# Reading a nanobody interface with ModE, mutant by mutant

The target is the DNA-binding transcriptional regulator ModE from Bacillota, possibly a single domain of it.

Target sequence: MDHLRYHLTVRLYRQDKSFGPGPMRLLRGVEEGGSLHQAAEAMGMSYSKAWTLLRKLEKEWGFTLLDRQPGGPKGGGSVLTPEGRDLLERYEAMCAQVEQAAQKAFAQYFQ

Starting nanobody, numbered sequentially along the chain: QVQLVESGGGLVQPGRSLRLSCAASGYTIRRAAMAWYRQAPGKQRELVASIHRRGITVYADSVKGRFTISRDNGKNTVYLQMNSLKPEDTAVYYCNVFGYDYWGQGTQVTVSS

This is the structural model for those sequences.
Amino acid sequence: MDHLRYHLTVRLYRQDKSFGPGPMRLLRGVEEGGSLHQAAEAMGMSYSKAWTLLRKLEKEWGFTLLDRQPGGPKGGGSVLTPEGRDLLERYEAMCAQVEQAAQKAFAQYFQ
Amino acid sequence: QVQLVESGGGLVQPGRSLRLSCAASGYTIRRAAMAWYRQAPGKQRELVASIHRRGITVYADSVKGRFTISRDNGKNTVYLQMNSLKPEDTAVYYCNVFGYDYWGQGTQVTVSS
């Protein structure tokens, strides 16, 4: 048997739009750089698409993910809301626990 | 441009300890979920430990009670304290921003008599 491996992605839904790797990376990028525009650019995503994505998630989840940061760089500044940080933190922790369970099962059944 | 540099690996006898370090540049780890993975030859890379905001940690069952992940935000560095090392801990160890698909060269840990 050749080299066997797996890949795992977790997506959370309340309605139509998932919270998964894409939104996670956007929020992390804003947290790191203070700019949704720069975070989207780093992912190869247009600013307009990133904004529309996050706004749909905010509507479906019932709270805001980003606030404006006064005095931000040209193109507007952003910070995560407390709710956005909480969602990001819980999603990341959940993904880590799911990955641990998956690697244990993978070792048990395929190694 | 994110760079993660692992160090602290080596050859040790079973039962001994090592402390791995992961120095980050181009990325501030203070607000990140950070993780240590390991990969033995011919095996899938596996999660060893992760550290999240507010101190939440996740460990693989095989290392619980023996390994401790920590970070020093002032040095922008993540650590893995590995106690009571066993031959099955032999692997290349990588640090990672949890959830990203970026991997450095890692640091080799070899545990043998």
């Amino acid at each position: 048997m050749d080299h066997l491996r797996y890949h795992l992605t977790v997506r959370l839904y309340r309605q139509d739009k998932s919270f998964g790797p894409g939104p996670m990376r956007l929020l992390r990028g804003v947290e790191e750089g203070g700019s949704l525009h720069q975070a989207a650019e780093a992912m190869g995503m247009s600013y307009s698409k990133a904004w529309t994505l996050l706004r749909k998630l905010e509507k479906e989840w019932g709270f805001t993910l980003l606030d404006r940061q006064p005095g931000g760089p040209k193109g507007g500044g952003s910070v995560l809301t407390p709710e956005g940080r909480d969602l990001l933190e819980r999603y990341e922790a959940m993904c880590a626990q799911v990955e641990q369970a998956a690697q244990k099962a993978f070792a048990q059944y395929f190694q | 441009q994110v760079q993660l540099v692992e160090s602290g690996g080596g050859l040790v006898q079973p039962g001994r300890s090592l402390r791995l370090s992961c120095a980050a540049s181009g990325y501030t780890i203070r607000r990140a979920a950070m993780a240590w993975y390991r990969q033995a030859p011919g095996k899938q890379r596996e999660l060893v430990a992760s550290i999240h905001r507010r101190g939440i940690t996740v460990y693989a069952d095989s290392v619980k009670g023996r390994f401790t992940i920590s970070r020093d935000n002032g040095k922008n560095t993540v650590y893995l304290q590995m106690n009571s090392l066993k031959p099955e801990d032999t692997a290349v160890y990588y640090c990672n921003v949890f959830g990203y698909d970026y991997w450095g060269q890692g640091t080799q840990v070899t545990v043998s008599s």

All structures and binding effects here come from computer modelling, not from measurement.

## 1. Binder positions 99 and 100

In CDR3, Gly99 grazes the target's Met24 and Arg28, and Tyr100 rests against that arginine. What happens with glutamate in place of both? Predicted affinity is lower, and the model cannot place the nanobody reliably. Added negative charge may suit this acid-rich target poorly.

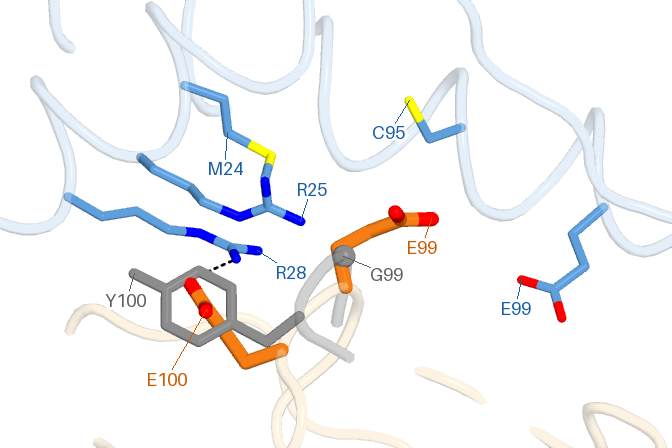
Glutamates in place of Gly99 and Tyr100 near target Met24, Arg25 and Arg28, with old side chains gray, new ones orange and target residues blue. In every panel, a dashed line is a polar contact in that particular model; the text follows the consensus of the predictions, so the two can differ.

## 2. Binder positions 53 and 99

Arg53 in CDR2 forms a salt bridge with the target's Glu31 and touches Glu89. How does lysine in its place fare, alongside asparagine in place of the lightly engaged Gly99? The mutant is a far poorer predicted binder. Its docking is too uncertain to say why.

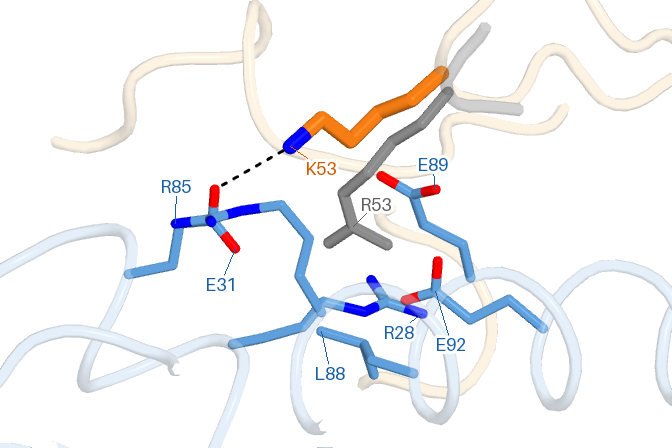
Lysine in place of Arg53, near target Glu31 and Glu89.

## 3. Binder positions 27 and 33

In CDR1, Tyr27 leans on the target's Glu32, and Ala33 on Glu92. What about tryptophan in place of Tyr27 and aspartate in place of Ala33? Predicted affinity falls steeply, with no dependable binding arrangement. Aspartate may repel Glu92, though the larger ring could also contribute.

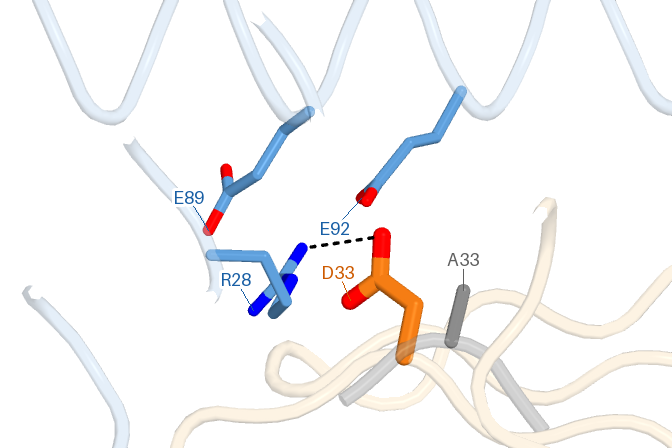
Aspartate in place of Ala33, near target Glu89 and Glu92.

## 4. Binder position 50

Ser50 in CDR2 only brushes the target's Ala96. Does aspartate in its place matter? The mutation is predicted to destabilize the complex severely, leaving its geometry uncertain. Burying a charge beside a methyl group is probably costly.

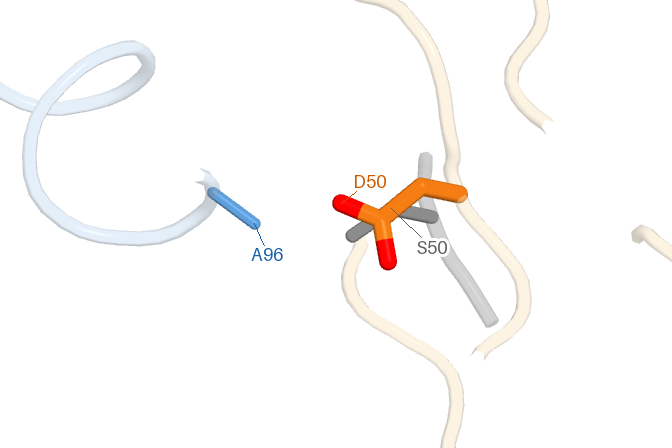
Aspartate in place of Ser50, near target Ala96.

## 5. Binder positions 53 and 98

Arg53 bridges to the target's Glu31, while Phe98 in CDR3 lies against Glu92, Cys95 and Ala96 and hydrogen-bonds through its backbone to Arg28. What follows from serine in place of Arg53 and tyrosine in place of Phe98?

This is a far better predicted binder, and it becomes the parent sequence. Ser53 trades the salt bridge for a hydrogen bond to Glu89. Tyr98 loses the Arg28 bond but keeps the ring contacts, adding hydrogen bonds to Glu99 and the backbone of Cys95 and Ala96. Its hydroxyl plausibly anchors the ring on this helix, though either mutation may contribute.

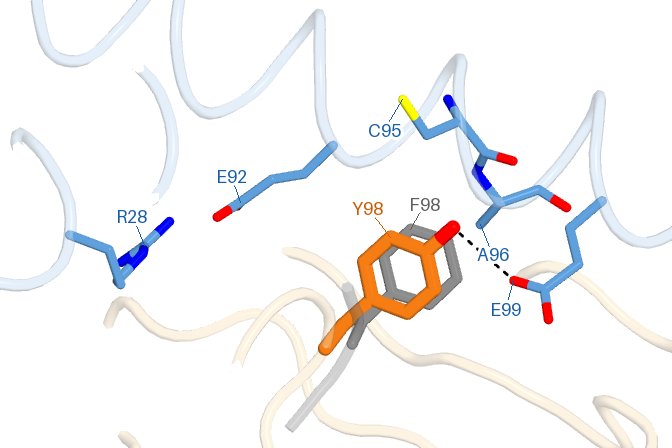
Tyrosine in place of Phe98, near target Glu92, Cys95, Ala96 and Glu99.

## 6. Binder position 27

Can aspartate in place of Tyr27 stand in for the ring beside the target's Glu32? Predicted affinity is much lower. Asp27 finds no lasting partner, and the binder's Tyr100 slips off Arg28. Like charges probably push this edge of the interface apart.

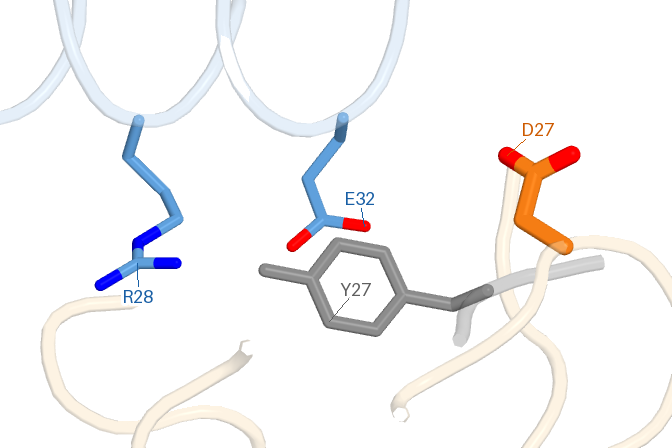
Aspartate in place of Tyr27, near target Arg28 and Glu32.

## 7. Binder position 98

Tyr98 both covers and hydrogen-bonds to the target helix around Cys95. Will isoleucine in its place serve? The mutant is a much poorer predicted binder, with no trustworthy placement. A branched hydrocarbon presumably lacks the reach and polar tip this site favors.

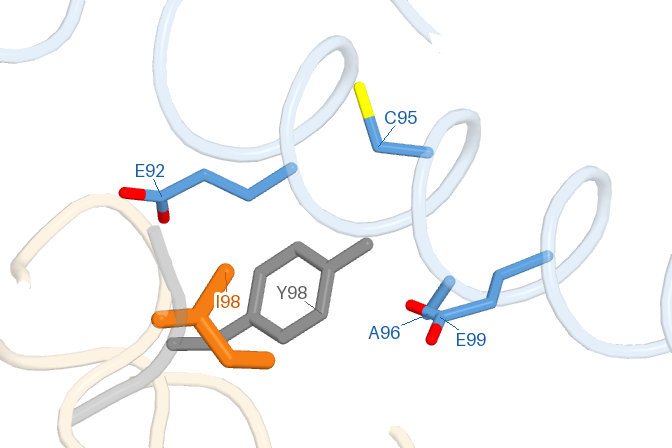
Isoleucine in place of Tyr98, near target Cys95, Ala96 and Glu99.

## 8. Binder positions 52 and 98

His52 in CDR2 sits against the target's Glu92 and Ala93, near the stretch Tyr98 holds. What of phenylalanine in place of His52 with methionine in place of Tyr98? Together they are predicted to destabilize the complex greatly. No clear docking emerges, but removing two polar groups may be responsible.

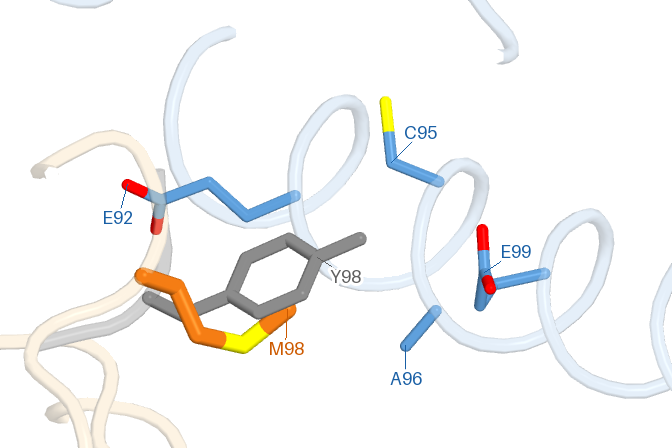
Methionine in place of Tyr98, near target Glu92, Cys95 and Ala96.

## 9. Binder positions 27 and 98

Tyr27 meets the target's Glu32, and Tyr98 bonds to Glu99. How do aspartate in place of Tyr27 and lysine in place of Tyr98 perform? Predicted affinity drops sharply, and the arrangement is unresolved. Asp27 is damaging alone, so this says little about lysine.

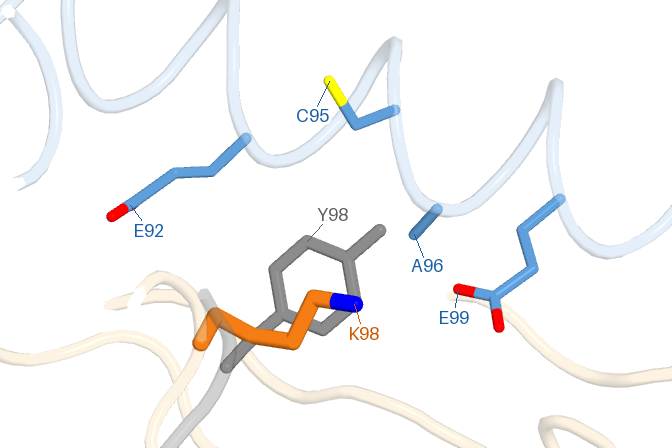
Lysine in place of Tyr98, near target Glu92 and Glu99.

## 10. Binder positions 32 and 100

Ala32 in CDR1 skims the target's Arg28. Tyr100 lies along Arg25 and Arg28, bonding to the backbone of Arg25 and Gly29. What comes of tryptophan in place of Ala32 and aspartate in place of Tyr100?

The result is a far poorer predicted binder. Trp32 gains contact with Arg28 and Glu32, but Asp100 scarcely reaches Arg28. Losing the tyrosine's interactions may outweigh what tryptophan adds.

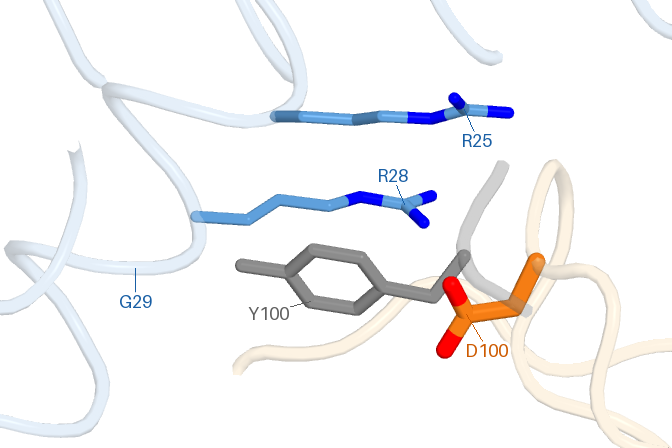
Aspartate in place of Tyr100, near target Arg25, Arg28 and Gly29.

## 11. Binder position 100

And arginine in place of Tyr100, beside the target's Arg25 and Arg28? Predicted affinity is higher, making this the parent sequence. Arg100 gives up the backbone bonds but stays against Arg28 and forms a salt bridge with Glu32. The binder's Tyr27 and Tyr102 also gain hydrogen bonds to Glu32, so satisfying that carboxylate likely explains the gain.

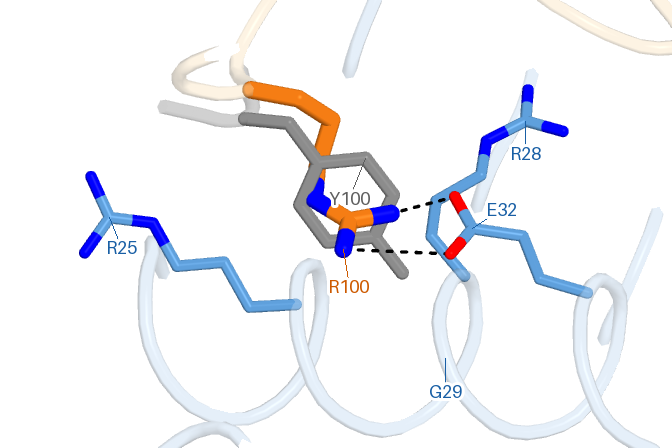
Arginine in place of Tyr100, near target Arg28 and Glu32.

## 12. Binder position 53

Ser53 hydrogen-bonds to the target's Glu89. What does tyrosine in its place do? Predicted affinity is essentially unchanged, and serine stays. Tyr53 touches Glu89 without the bond, suggesting that the bond is dispensable.

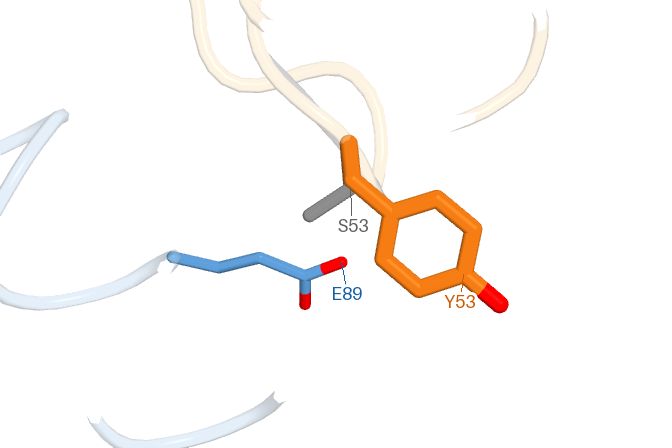
Tyrosine in place of Ser53, near target Glu89.

## 13. Binder positions 52 and 99

His52 contacts the target's Glu92 and Ala93, while Gly99 hardly meets Met24 and Arg25. How about threonine in place of His52 and leucine in place of Gly99?

The pair is predicted to stabilize the complex, and both mutations enter the parent sequence. Thr52 keeps only Ala93, whereas Leu99 nestles against Met24, Glu92 and Cys95. Filling this largely nonpolar space may help, although the two effects are not separated.

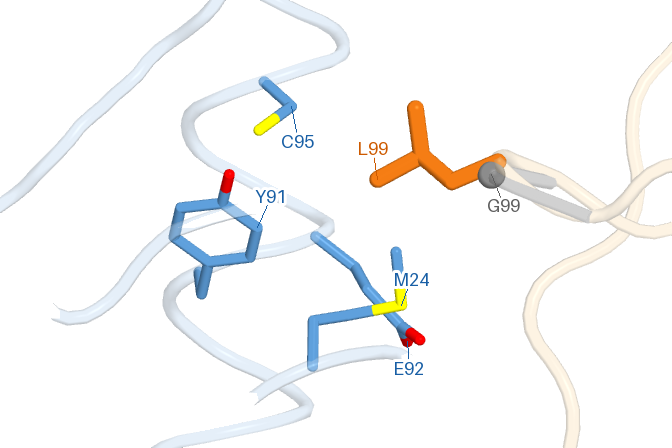
Leucine in place of Gly99, near target Met24, Glu92 and Cys95.

## 14. Binder position 52

Thr52 rests on the target's Ala93. What changes with aspartate in its place? The mutant is about as good a predicted binder, so threonine remains. Asp52 makes only faint contact with Ala93, suggesting that this contact contributes little.

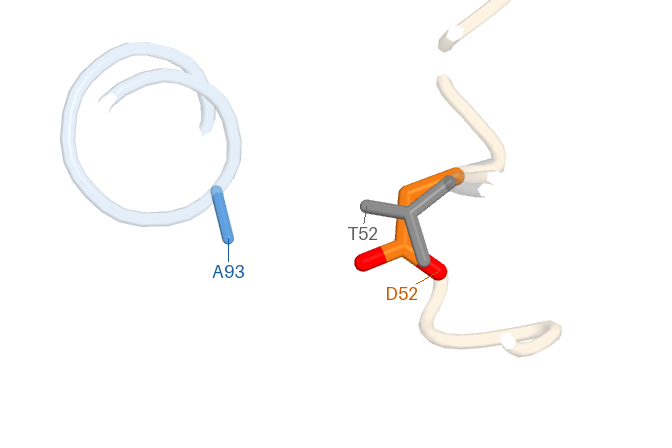
Aspartate in place of Thr52, near target Ala93.

## 15. Binder positions 98 and 99

Tyr98 bonds to the target's Cys95, Ala96 and Glu99, and Leu99 contacts Met24, Glu92 and Cys95. What about phenylalanine in place of Tyr98 and valine in place of Leu99? Predicted affinity is far lower. Phe98 keeps the ring contacts without the hydrogen bonds, and the shorter Val99 reaches only Met24. Both losses may count.

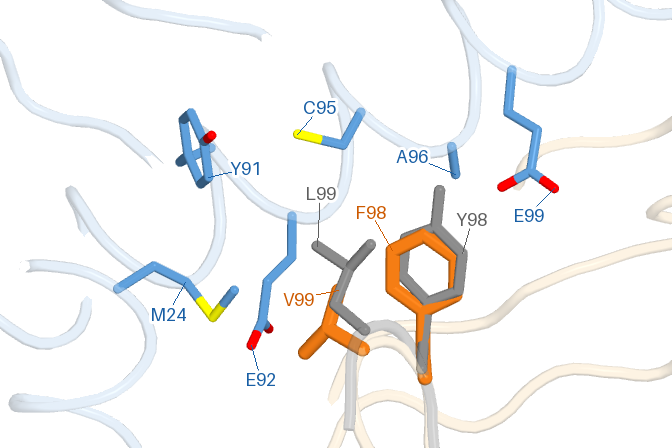
Phenylalanine in place of Tyr98 and valine in place of Leu99, near target Met24, Cys95 and Glu99.

## 16. Binder position 98

Given that Tyr98 bonds to the target's acidic Glu99, how does arginine in its place fare? It makes a poorer predicted binder. Arg98 forms a salt bridge with Glu99 and touches Ala96, but loses Glu92, Cys95 and the backbone bonds. Charge pairing apparently cannot replace the ring's fit.

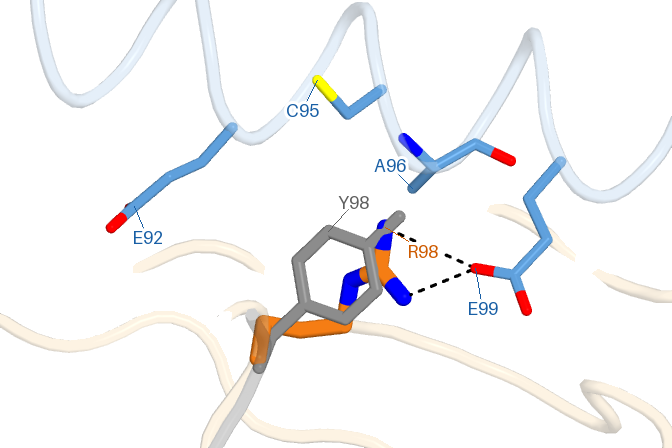
Arginine in place of Tyr98, near target Ala96 and Glu99.

## 17. Binder positions 58 and 99

Val58 in CDR2 lies across the target's Ala96, Gln97 and Gln100, and Leu99 fills the space by Met24. What follows from lysine in place of Val58 and histidine in place of Leu99?

These mutations are predicted to destabilize the complex strongly. Lys58 only grazes Gln97, while His99 keeps Met24 and Cys95 but loses Glu92. Polar replacements probably fit these snug sites less well, though their shares are unknown.

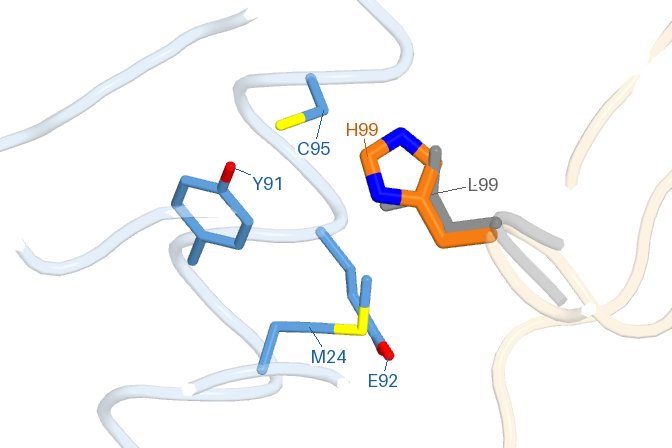
Histidine in place of Leu99, near target Met24, Glu92 and Cys95.

## 18. Binder position 54

Arg54 in CDR2 forms salt bridges with the target's Asp86 and Glu89. What happens with proline in its place? Predicted affinity hardly moves, and arginine is retained. Pro54 loses both bridges, and the binder's Ser53 loses its bond to Glu89. The contacts do not explain this tolerance, though exposed salt bridges often contribute little.

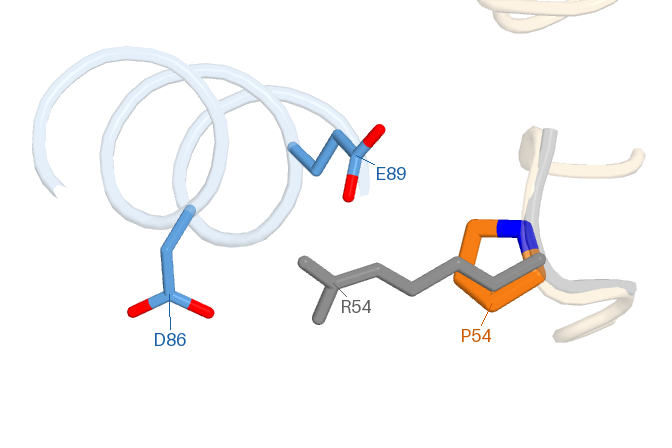
Proline in place of Arg54, near target Asp86 and Glu89.

## What the target asks of a binder

The best design carries Thr52, Ser53, Tyr98, Leu99 and Arg100. It is a far better predicted binder than the starting nanobody, with a confidently modelled interface.

Final sequence: QVQLVESGGGLVQPGRSLRLSCAASGYTIRRAAMAWYRQAPGKQRELVASITSRGITVYADSVKGRFTISRDNGKNTVYLQMNSLKPEDTAVYYCNVYLRDYWGQGTQVTVSS

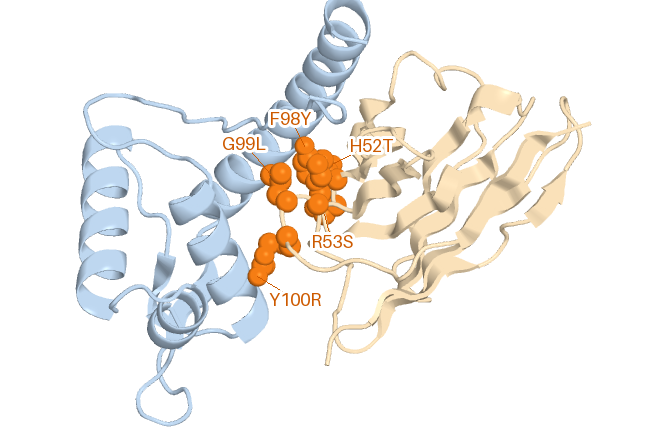
The whole final complex, with the target pale blue, the binder pale orange and side chains that differ from the start as orange spheres.

The predictions favor an interface centered on CDR3. Binder position 98 prefers tyrosine, whose ring covers the target's Glu92, Cys95 and Ala96 while its hydroxyl supplies hydrogen bonding. Position 100 does best with arginine paired to the target's Glu32, supported by the binder's Tyr27. Leucine at 99 and valine at 58 appear to provide well-fitted nonpolar contact, though that evidence comes from paired mutations.

Binder positions 52 to 54 look more forgiving. The framework's Tyr37, Gln44, Leu47 and Asp61 also contact the target but remain untested.

The predictions argue against aspartate at binder positions 27 and 50, against replacing Tyr98 and, less certainly, against acids at 33 and 100 or shorter or polar substitutes for Leu99.